Scientist: The target is the tRNA threonylcarbamoyladenosine biosynthesis protein TsaE, from the Bacteroidota/Chlorobiota group.

Target sequence: MTSLRSHSAEETMRFGNTFALSLKRGDVVAFIGELGSGKTHFISGVCAGLGAHGHISSPTFTIINEYPADGFSVVHIDLYRIVSRADFAELGIGEYFNDRSICLIEWGERIIDYLPDEYVKVKLTYGAEDSERLITIDQVLRESKKASGVVA

Starting minibinder: MTEEQREALKRRAKELYDEGGVEEFFDAASEIFKDLLKGMNDKERRELIYVLLEIASDLYDAPAKGEGPVDFTSESVMEFLERMAEVFRAN

Modelled complex:
């Protein structure tokens, strides 16, 4: 587990920019946090770090925004307004979990059962001070895909 | 990398930060990270980037703890991260 402390929206965005260095095509990142916790600021930094083209904004109404980058797509998904499992299935979100895309999913805890076995979890919470945010980063590997690599 | 290796790298970064000015820190950190990246696979590179994030977080906290060189600023952390991004992209 990686734990970070941010003191401003600008620092949160800069953490996202550096975090982008760790991403490859096929990666899925689930963002967890309350409204105003900084998810969109962090994602804005990630998009900039990945070289995504276009105006980056949270797709709360469109649910899915896709931005071209050099040799792949950055897929920004916001599940804030989606509450049922039937709605998730009909959206076809799993079609974006492929080796041509990097998926950034706001409110990703709502579709944990649909996420691939390996993904990155980024959690943002309010800190002690008004402008402070606590950010944790975890690489998740579910048991079904966790090979006997413990011995390797 | 192991937890022990992770902590050693963070300790080394703090030593460099405490001993020199901001510019010396940037130069030394760049050389250390460039050397570490030689021969790393994708998983090891990802772990090193997470350590870089932890170092940056500590650098943002240092003024509140009364630590670090006199010329340290939040702009210095941004410049450090941009410099490291160039190292990672080139290696």
């Amino acid at each position: 587990m990686t734990s970070l402390r941010s003191h401003s929206a600008e620092e949160t965005m800069r953490f996202g920019n550096t975090f982008a260095l760790s991403l490859k095509r096929g990666d899925v990142v689930a963002f967890i946090g309350e409204l105003g916790s900084g998810k969109t600021h962090f994602i804005s930094g990630v998009c900039a770090g990945l070289g995504a083209h276009g105006h980056i904004s949270s797709p709360t109404f469109t649910i899915i925004n896709e931005y071209p980058a050099d040799g792949f797509s950055v897929v920004h998904i916001d599940l804030y307004r989606i509450v049922s499992r039937a709605d998730f299935a009909e959206l076809g979100i799993g079609e974006y979990f492929n080796d041509r895309s990097i998926c950034l999913i706001e409110w990703g805890e709502r579709i944990i059962d649909y996420l691939p076995d390996e993904y990155v979890k980024v959690k943002l919470t309010y800190g002690a001070e008004d402008s402070e945010r606590l950010i944790t980063i975890d690489q998740v590997l579910r048991e079904s895909k966790k090979a006997s690599g413990v011995v390797a | 990398m192991t937890e022990e290796q992770r902590e050693a790298l963070k300790r080394r970064a703090k030593e460099l930060y405490d001993e020199g000015g901001v510019e010396e820190f940037f130069d030394a950190a760049s050389e250390i990270f460039k050397d570490l990246l030689k021969g790393m696979n994708d998983k090891e590179r990802r772990e090193l980037i997470y350590v870089l994030l932890e170092i940056a977080s500590d650098l943002y906290d240092a003024p509140a703890k009364g630590e670090g060189p006199v010329d340290f600023t939040s702009e210095s952390v941004m410049e450090f991260l941009e410099r490291m991004a160039e190292v990672f992209r080139a290696n």

Colleague: All the structures and binding effects here come from computation, not measurement.

Scientist: The first mutant changes the binder's arginine 46 to lysine and glutamate 54 to lysine, both in helix 3. Arg46 rests against the target's Ser22 and Gln139, hydrogen-bonds to the Ser22 backbone and forms a salt bridge with Asp27. Glu54 touches the target's Thr2. What happens?

Colleague: It comes out behind in the prediction. Lys54 gains a hydrogen bond to the target's Ser3 backbone, but Lys46 keeps only the packing on Ser22. Lysine probably cannot replace arginine's broad guanidinium group, which bonds in several directions at once.

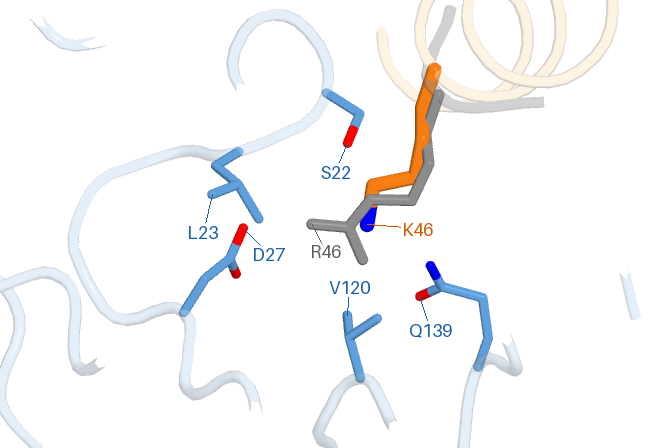
Arginine 46 to lysine near the target's Ser22, Asp27 and Gln139, with the old side chain gray, the new one orange and target residues blue. Only one of the repeated predictions is pictured each time, with dashes for its possible hydrogen bonds; the text follows the consensus of the predictions, so the two can differ.

Scientist: What about isoleucine 49 to valine with alanine 85 to glycine? Both touch the target's Leu21, and Ile49 also meets Ser22.

Colleague: The prediction is about level. Val49 keeps the same partners, while Gly85 and the binder's Arg89 largely let go of Leu21. That edge seems to tolerate some trimming. The starting sequence remains the working design.

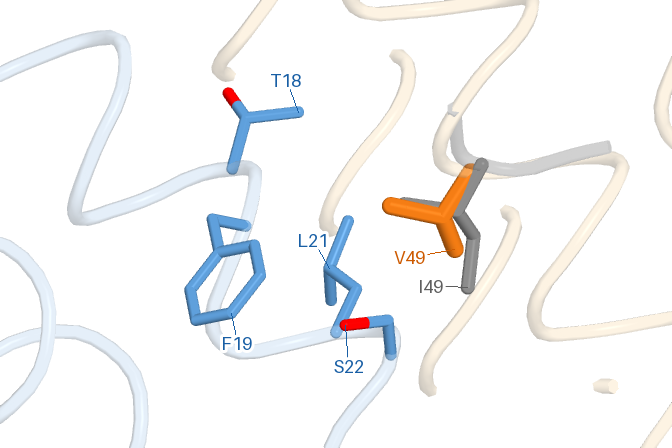
Isoleucine 49 to valine, with the target's Thr18, Leu21 and Ser22.

Scientist: Next are tyrosine 60 to phenylalanine and leucine 81 to lysine. Tyr60 lies against the target's Glu11 and Phe15; Leu81, in helix 4, grazes its Arg14 and Thr18.

Colleague: This mutant is far less likely to bind, by the model. Phe60 has no steady contact, and the binder's Phe88 and Arg89 leave the target's Leu21. Lys81 hydrogen-bonds to the Arg14 backbone but brings like charges together. Either that or the missing tyrosine hydroxyl could be responsible.

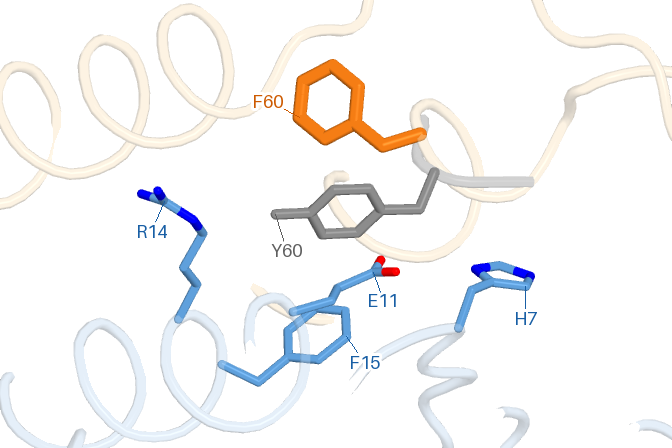
Tyrosine 60 to phenylalanine, with the target's Glu11, Arg14 and Phe15.

Scientist: And serine 57 to tyrosine with aspartate 61 to glutamate? Ser57 sits against the target's Leu4 and Phe15 and hydrogen-bonds to its Arg5 backbone. Asp61 makes a salt bridge with Arg5 and a hydrogen bond to His7.

Colleague: They come out far behind in the prediction. Tyr57 touches Leu4 and Arg5 without the backbone bond, and Glu61 keeps the salt bridge but loses His7. The binder's Leu53 also slips off Phe15, suggesting that the larger side chains displace the helix.

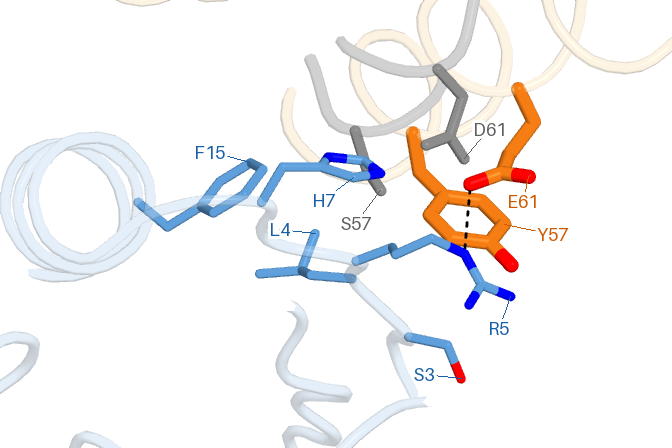
Serine 57 to tyrosine and aspartate 61 to glutamate, with the target's Leu4, Arg5, His7 and Phe15.

Scientist: Suppose we pair leucine 53 to arginine with tyrosine 60 to phenylalanine. Leu53 nestles among the target's Leu4, Phe15, Thr18 and Phe19, and Tyr60 meets Glu11 and Phe15.

Colleague: Binding becomes far less likely, by the model, and no reliable arrangement of the complex emerges. Burying a charge in that hydrophobic patch is a plausible cause, though Phe60 also appeared in an earlier poor mutant.

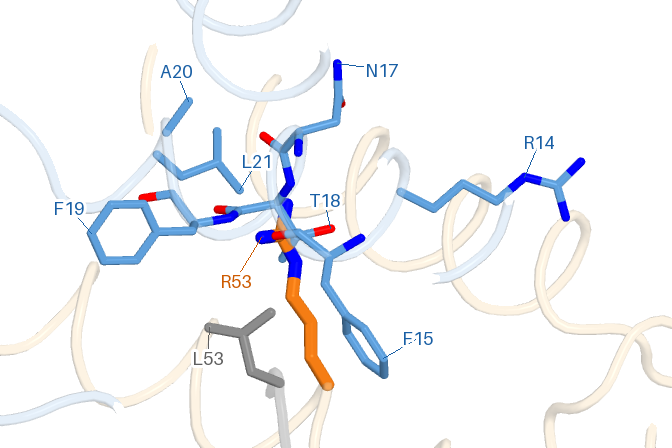
Leucine 53 to arginine, laid onto the earlier design's pose, with the target's Phe15, Thr18 and Phe19.

Scientist: How about arginine 6 to lysine and alanine 56 to leucine? Arg6, in helix 1, only brushes the target's Thr2, and Ala56 its Phe15.

Colleague: The pair comes out behind in the prediction. Lys6 has no steady partner. Leu56 does pack against Phe15, but the binder's Arg89 loses the target's Leu21. Perhaps the added bulk disturbs how the helices sit.

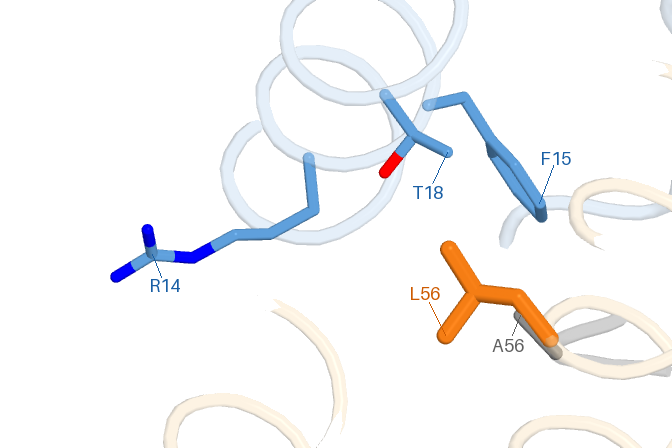
Alanine 56 to leucine, with the target's Arg14, Phe15 and Thr18.

Scientist: Take leucine 81 to phenylalanine and phenylalanine 88 to isoleucine. Leu81 is just within reach of the target's Arg14 and Thr18, while Phe88 leans on its Leu21.

Colleague: By the model, that mutant is much less likely to bind. Yet Phe81 packs against Thr18 and Ile88 still meets Leu21, so the contacts don't explain the drop.

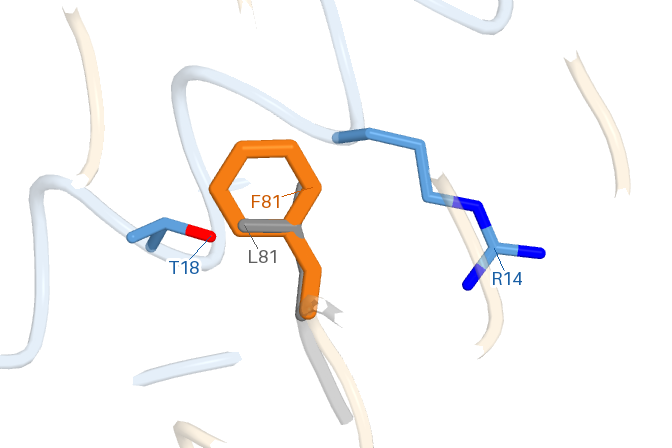
Leucine 81 to phenylalanine, with the target's Arg14 and Thr18.

Scientist: What of tyrosine 50 to alanine with leucine 53 to isoleucine? Tyr50 covers the target's Thr2, Phe19 and Ile137, beside Leu53's patch of Leu4, Phe15, Thr18 and Phe19.

Colleague: The prediction puts it far behind. Ile53 keeps leucine's partners, but Ala50 hardly reaches even Thr2, and the binder's Arg46 loses its bonds to the target's Ser22 and Asp27. The ring probably both covers hydrophobic surface and steadies its neighbor, although isoleucine's different shape may contribute.

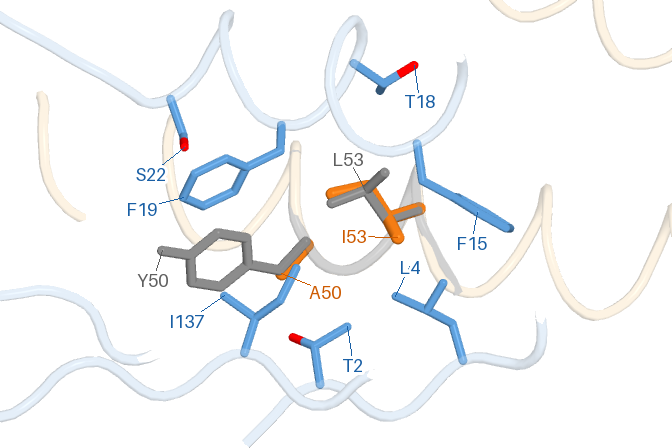
Leucine 53 to isoleucine and tyrosine 50 to alanine, with the target's Leu4, Phe15, Phe19 and Ile137.

Scientist: Now glutamine 5 to serine, with isoleucine 49 to valine again. Gln5 has no steady target contact; Ile49 touches the target's Leu21 and Ser22.

Colleague: It is about as likely to bind as the working design, by the model. Ser5 stays clear, Val49 holds both partners, and the binder's Arg89 gains a hydrogen bond to the target's Gly49 backbone. Isoleucine's extra carbon appears dispensable. Neither substitution is kept.

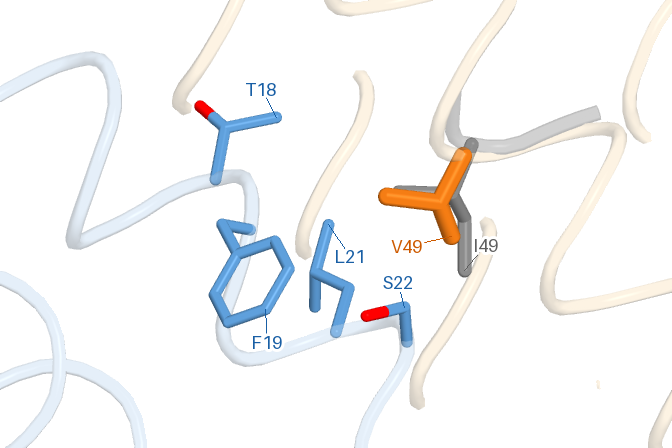
Isoleucine 49 to valine, with the target's Phe19, Leu21 and Ser22.

Scientist: And glutamate 54 to aspartate with aspartate 61 to tyrosine? Glu54 touches the target's Thr2, and Asp61 bonds to its Arg5 and His7.

Colleague: That comes out far behind in the prediction. Asp54 scarcely reaches Thr2. Tyr61 lies against Arg5 and His7 without bonding to either, and the binder's Ser57 and Tyr60 leave the target's Phe15. Packing seems a poor replacement for a well-placed negative charge here.

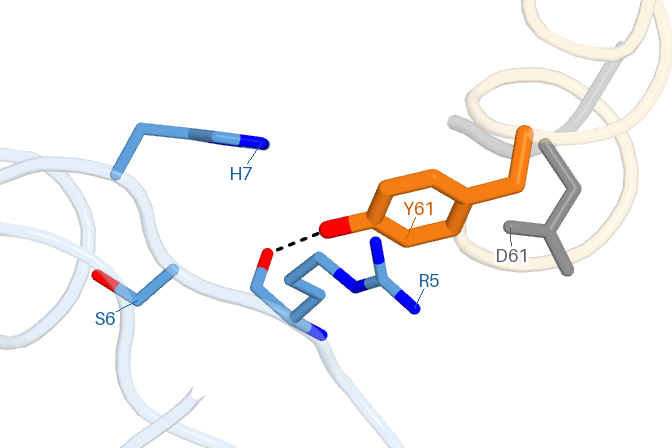
Aspartate 61 to tyrosine, with the old binder laid onto the new pose, beside the target's Arg5, Ser6 and His7.

Scientist: Consider isoleucine 49 to valine with methionine 78 to aspartate. Ile49 meets the target's Leu21 and Ser22, and Met78, in helix 4, rests on its Arg14.

Colleague: This one is more likely to bind, by the model, and becomes the working design. Val49 keeps its contacts, while Asp78 only grazes Arg14. Valine made little difference in earlier pairings, which points toward the aspartate without isolating it. Attraction to the positive Arg14 is plausible, though no salt bridge appears here.

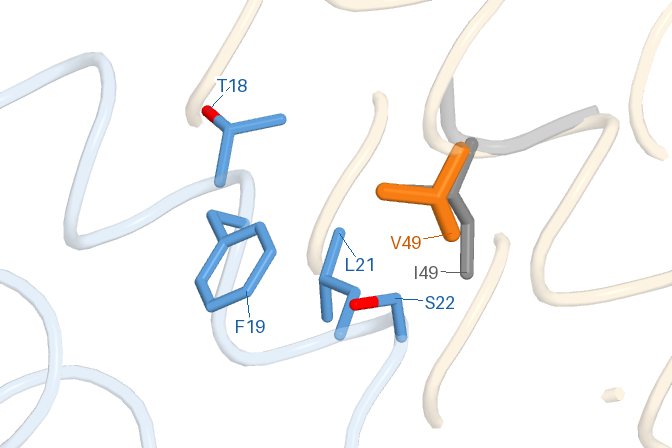
Isoleucine 49 to valine, beside the target's Thr18, Phe19, Leu21 and Ser22.

Scientist: On that background, what do threonine 2 to serine and valine 22 to lysine do? These binder residues, near the N terminus and in helix 2, have no steady target contact.

Colleague: The prediction hardly moves. Neither new side chain engages the target, which probably accounts for that, and the working design stays.

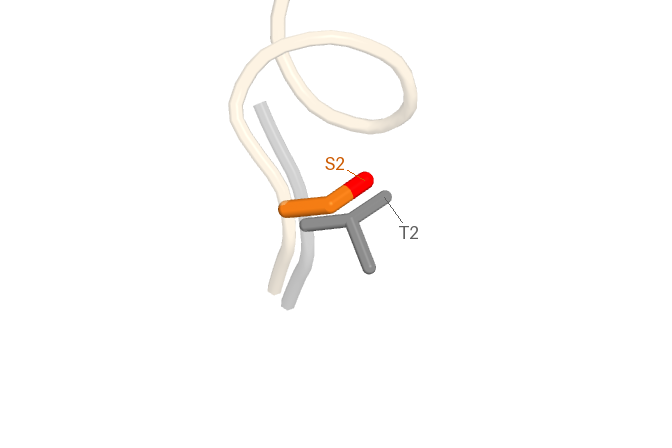
Threonine 2 to serine, with no target residue close enough to draw.

Scientist: Then aspartate 61 to serine and leucine 81 to glutamate? Asp61 holds the target's Arg5 and His7, and Leu81 brushes its Thr18.

Colleague: The mutant falls behind in the prediction. Glu81 packs against the target's Arg14 and hydrogen-bonds to Thr18, but Ser61 scarcely touches Arg5 or His7. The new contacts may not repay the loss of aspartate's salt bridge and hydrogen bond.

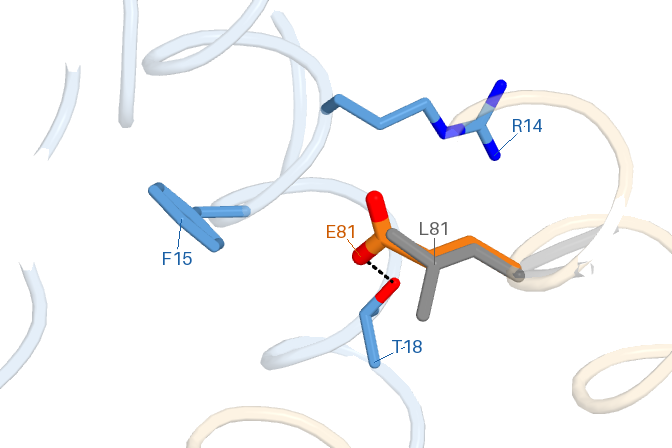
Leucine 81 to glutamate, with the target's Arg14, Phe15 and Thr18.

Scientist: How about valine 22 to lysine with proline 63 to glutamine? Neither binder residue touches the target steadily.

Colleague: Together they come out ahead in the prediction, and both join Val49 and Asp78 in the working design. Neither makes a steady contact, though the binder's Asp61 now also packs against the target's Arg5. Removing proline may steady the end of helix 3, near Asp61. Lys22 did little in its earlier pairing, which fits that idea without proving it.

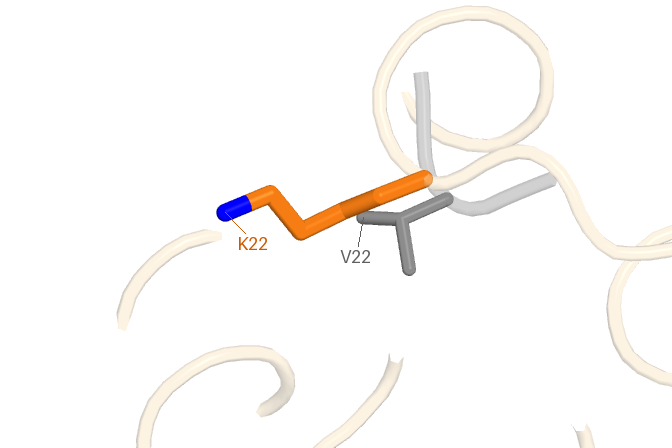
Valine 22 to lysine, with no target residue near enough to show.

Scientist: Next come leucine 52 to phenylalanine and phenylalanine 88 to proline. Leu52 rests on the target's Thr18, and Phe88 on its Leu21.

Colleague: By the model, binding is far less likely. Phe52 barely reaches Thr18, and Pro88 has no steady contact. The binder's Glu82, Ala85 and Arg89 also lose contacts, with the target's Arg14, Leu21 and Gly49 respectively. Proline lacks the backbone hydrogen a helix needs, so it may distort helix 4.

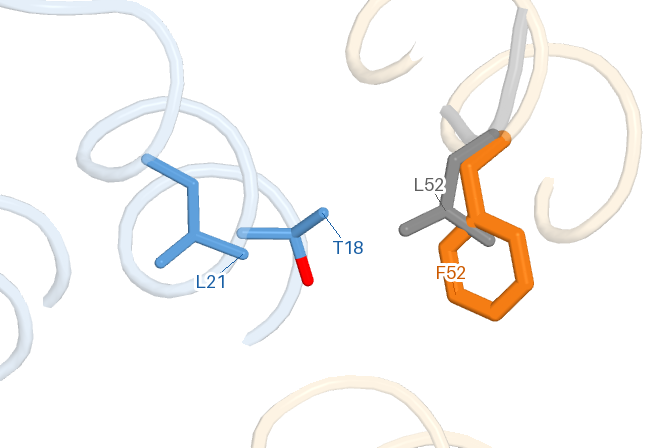
Leucine 52 to phenylalanine, with the target's Thr18 and Leu21.

Scientist: What about serine 74 to alanine and glutamate 82 to aspartate? Ser74 grazes the target's Glu11, while Glu82 lies against its Arg14 and forms a salt bridge there.

Colleague: They come out roughly even in the prediction and aren't kept. Ala74 loses the faint contact, but Asp82 preserves the salt bridge and the binder's Asp78 adds its own. Either acid seems to serve at position 82.

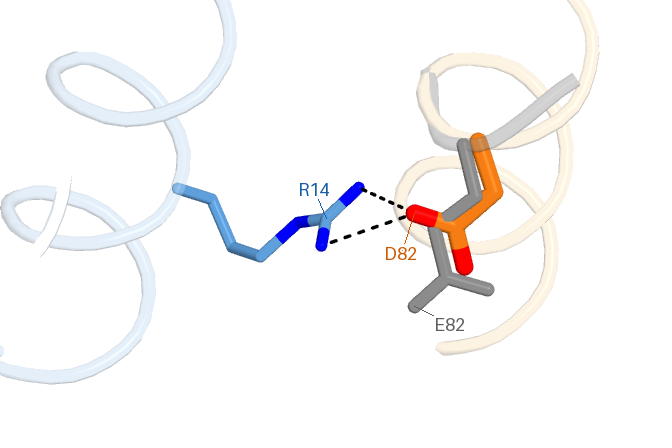
Glutamate 82 to aspartate, with the target's Arg14.

Scientist: And leucine 52 to alanine with glutamate 82 to aspartate? Leu52 touches the target's Thr18, and Glu82 pairs with its Arg14.

Colleague: The model finds binding about equally likely, so the working design stands. Asp78 and Asp82 both form salt bridges with Arg14. Ala52 loses Thr18, but the binder's Leu81 now packs there, perhaps compensating.

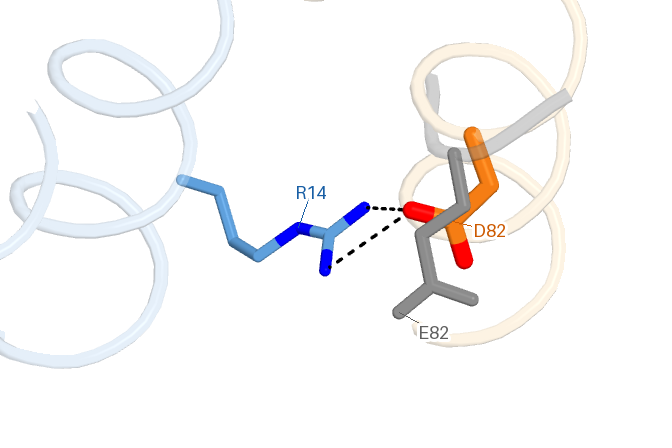
Glutamate 82 to aspartate, beside the target's Arg14.

Scientist: Which design is best overall?

Colleague: The one carrying valine 22 to lysine, isoleucine 49 to valine, proline 63 to glutamine and methionine 78 to aspartate. It comes out far ahead of the start in the prediction, with a confidently modelled interface.

Final sequence: MTEEQREALKRRAKELYDEGGKEEFFDAASEIFKDLLKGMNDKERRELVYVLLEIASDLYDAQAKGEGPVDFTSESVDEFLERMAEVFRAN

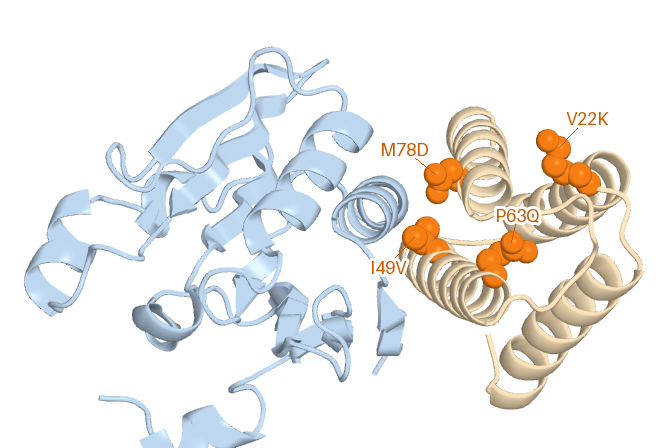
The final complex, with the target pale blue, the binder pale orange and side chains that differ from the start as orange spheres.

Scientist: So what does this target want from a binder?

Colleague: The predictions favor a hydrophobic center on helix 3, with Leu53 among the target's Leu4, Phe15 and Phe19, and Tyr50 over its Phe19 and Ile137. Polar anchors flank that center. The binder's Arg46 bonds to the target's Ser22 and Asp27, a small Ser57 reaches the Arg5 backbone, and Asp61 holds Arg5 and His7. Tyr60 is best kept against the target's Glu11 and Phe15.

On helix 4, they favor acids at 78 and 82 facing the target's Arg14, Leu81 left alone, and Phe88 against the target's Leu21. Binder positions 49, 52 and 85 tolerate smaller side chains.

Since the substitutions came in pairs, individual blame is uncertain. Still, the predictions argue against charge at 53, bulk at 56 or 57, losing the ring at 50, replacing Arg46 or Asp61, and proline within the binding helices.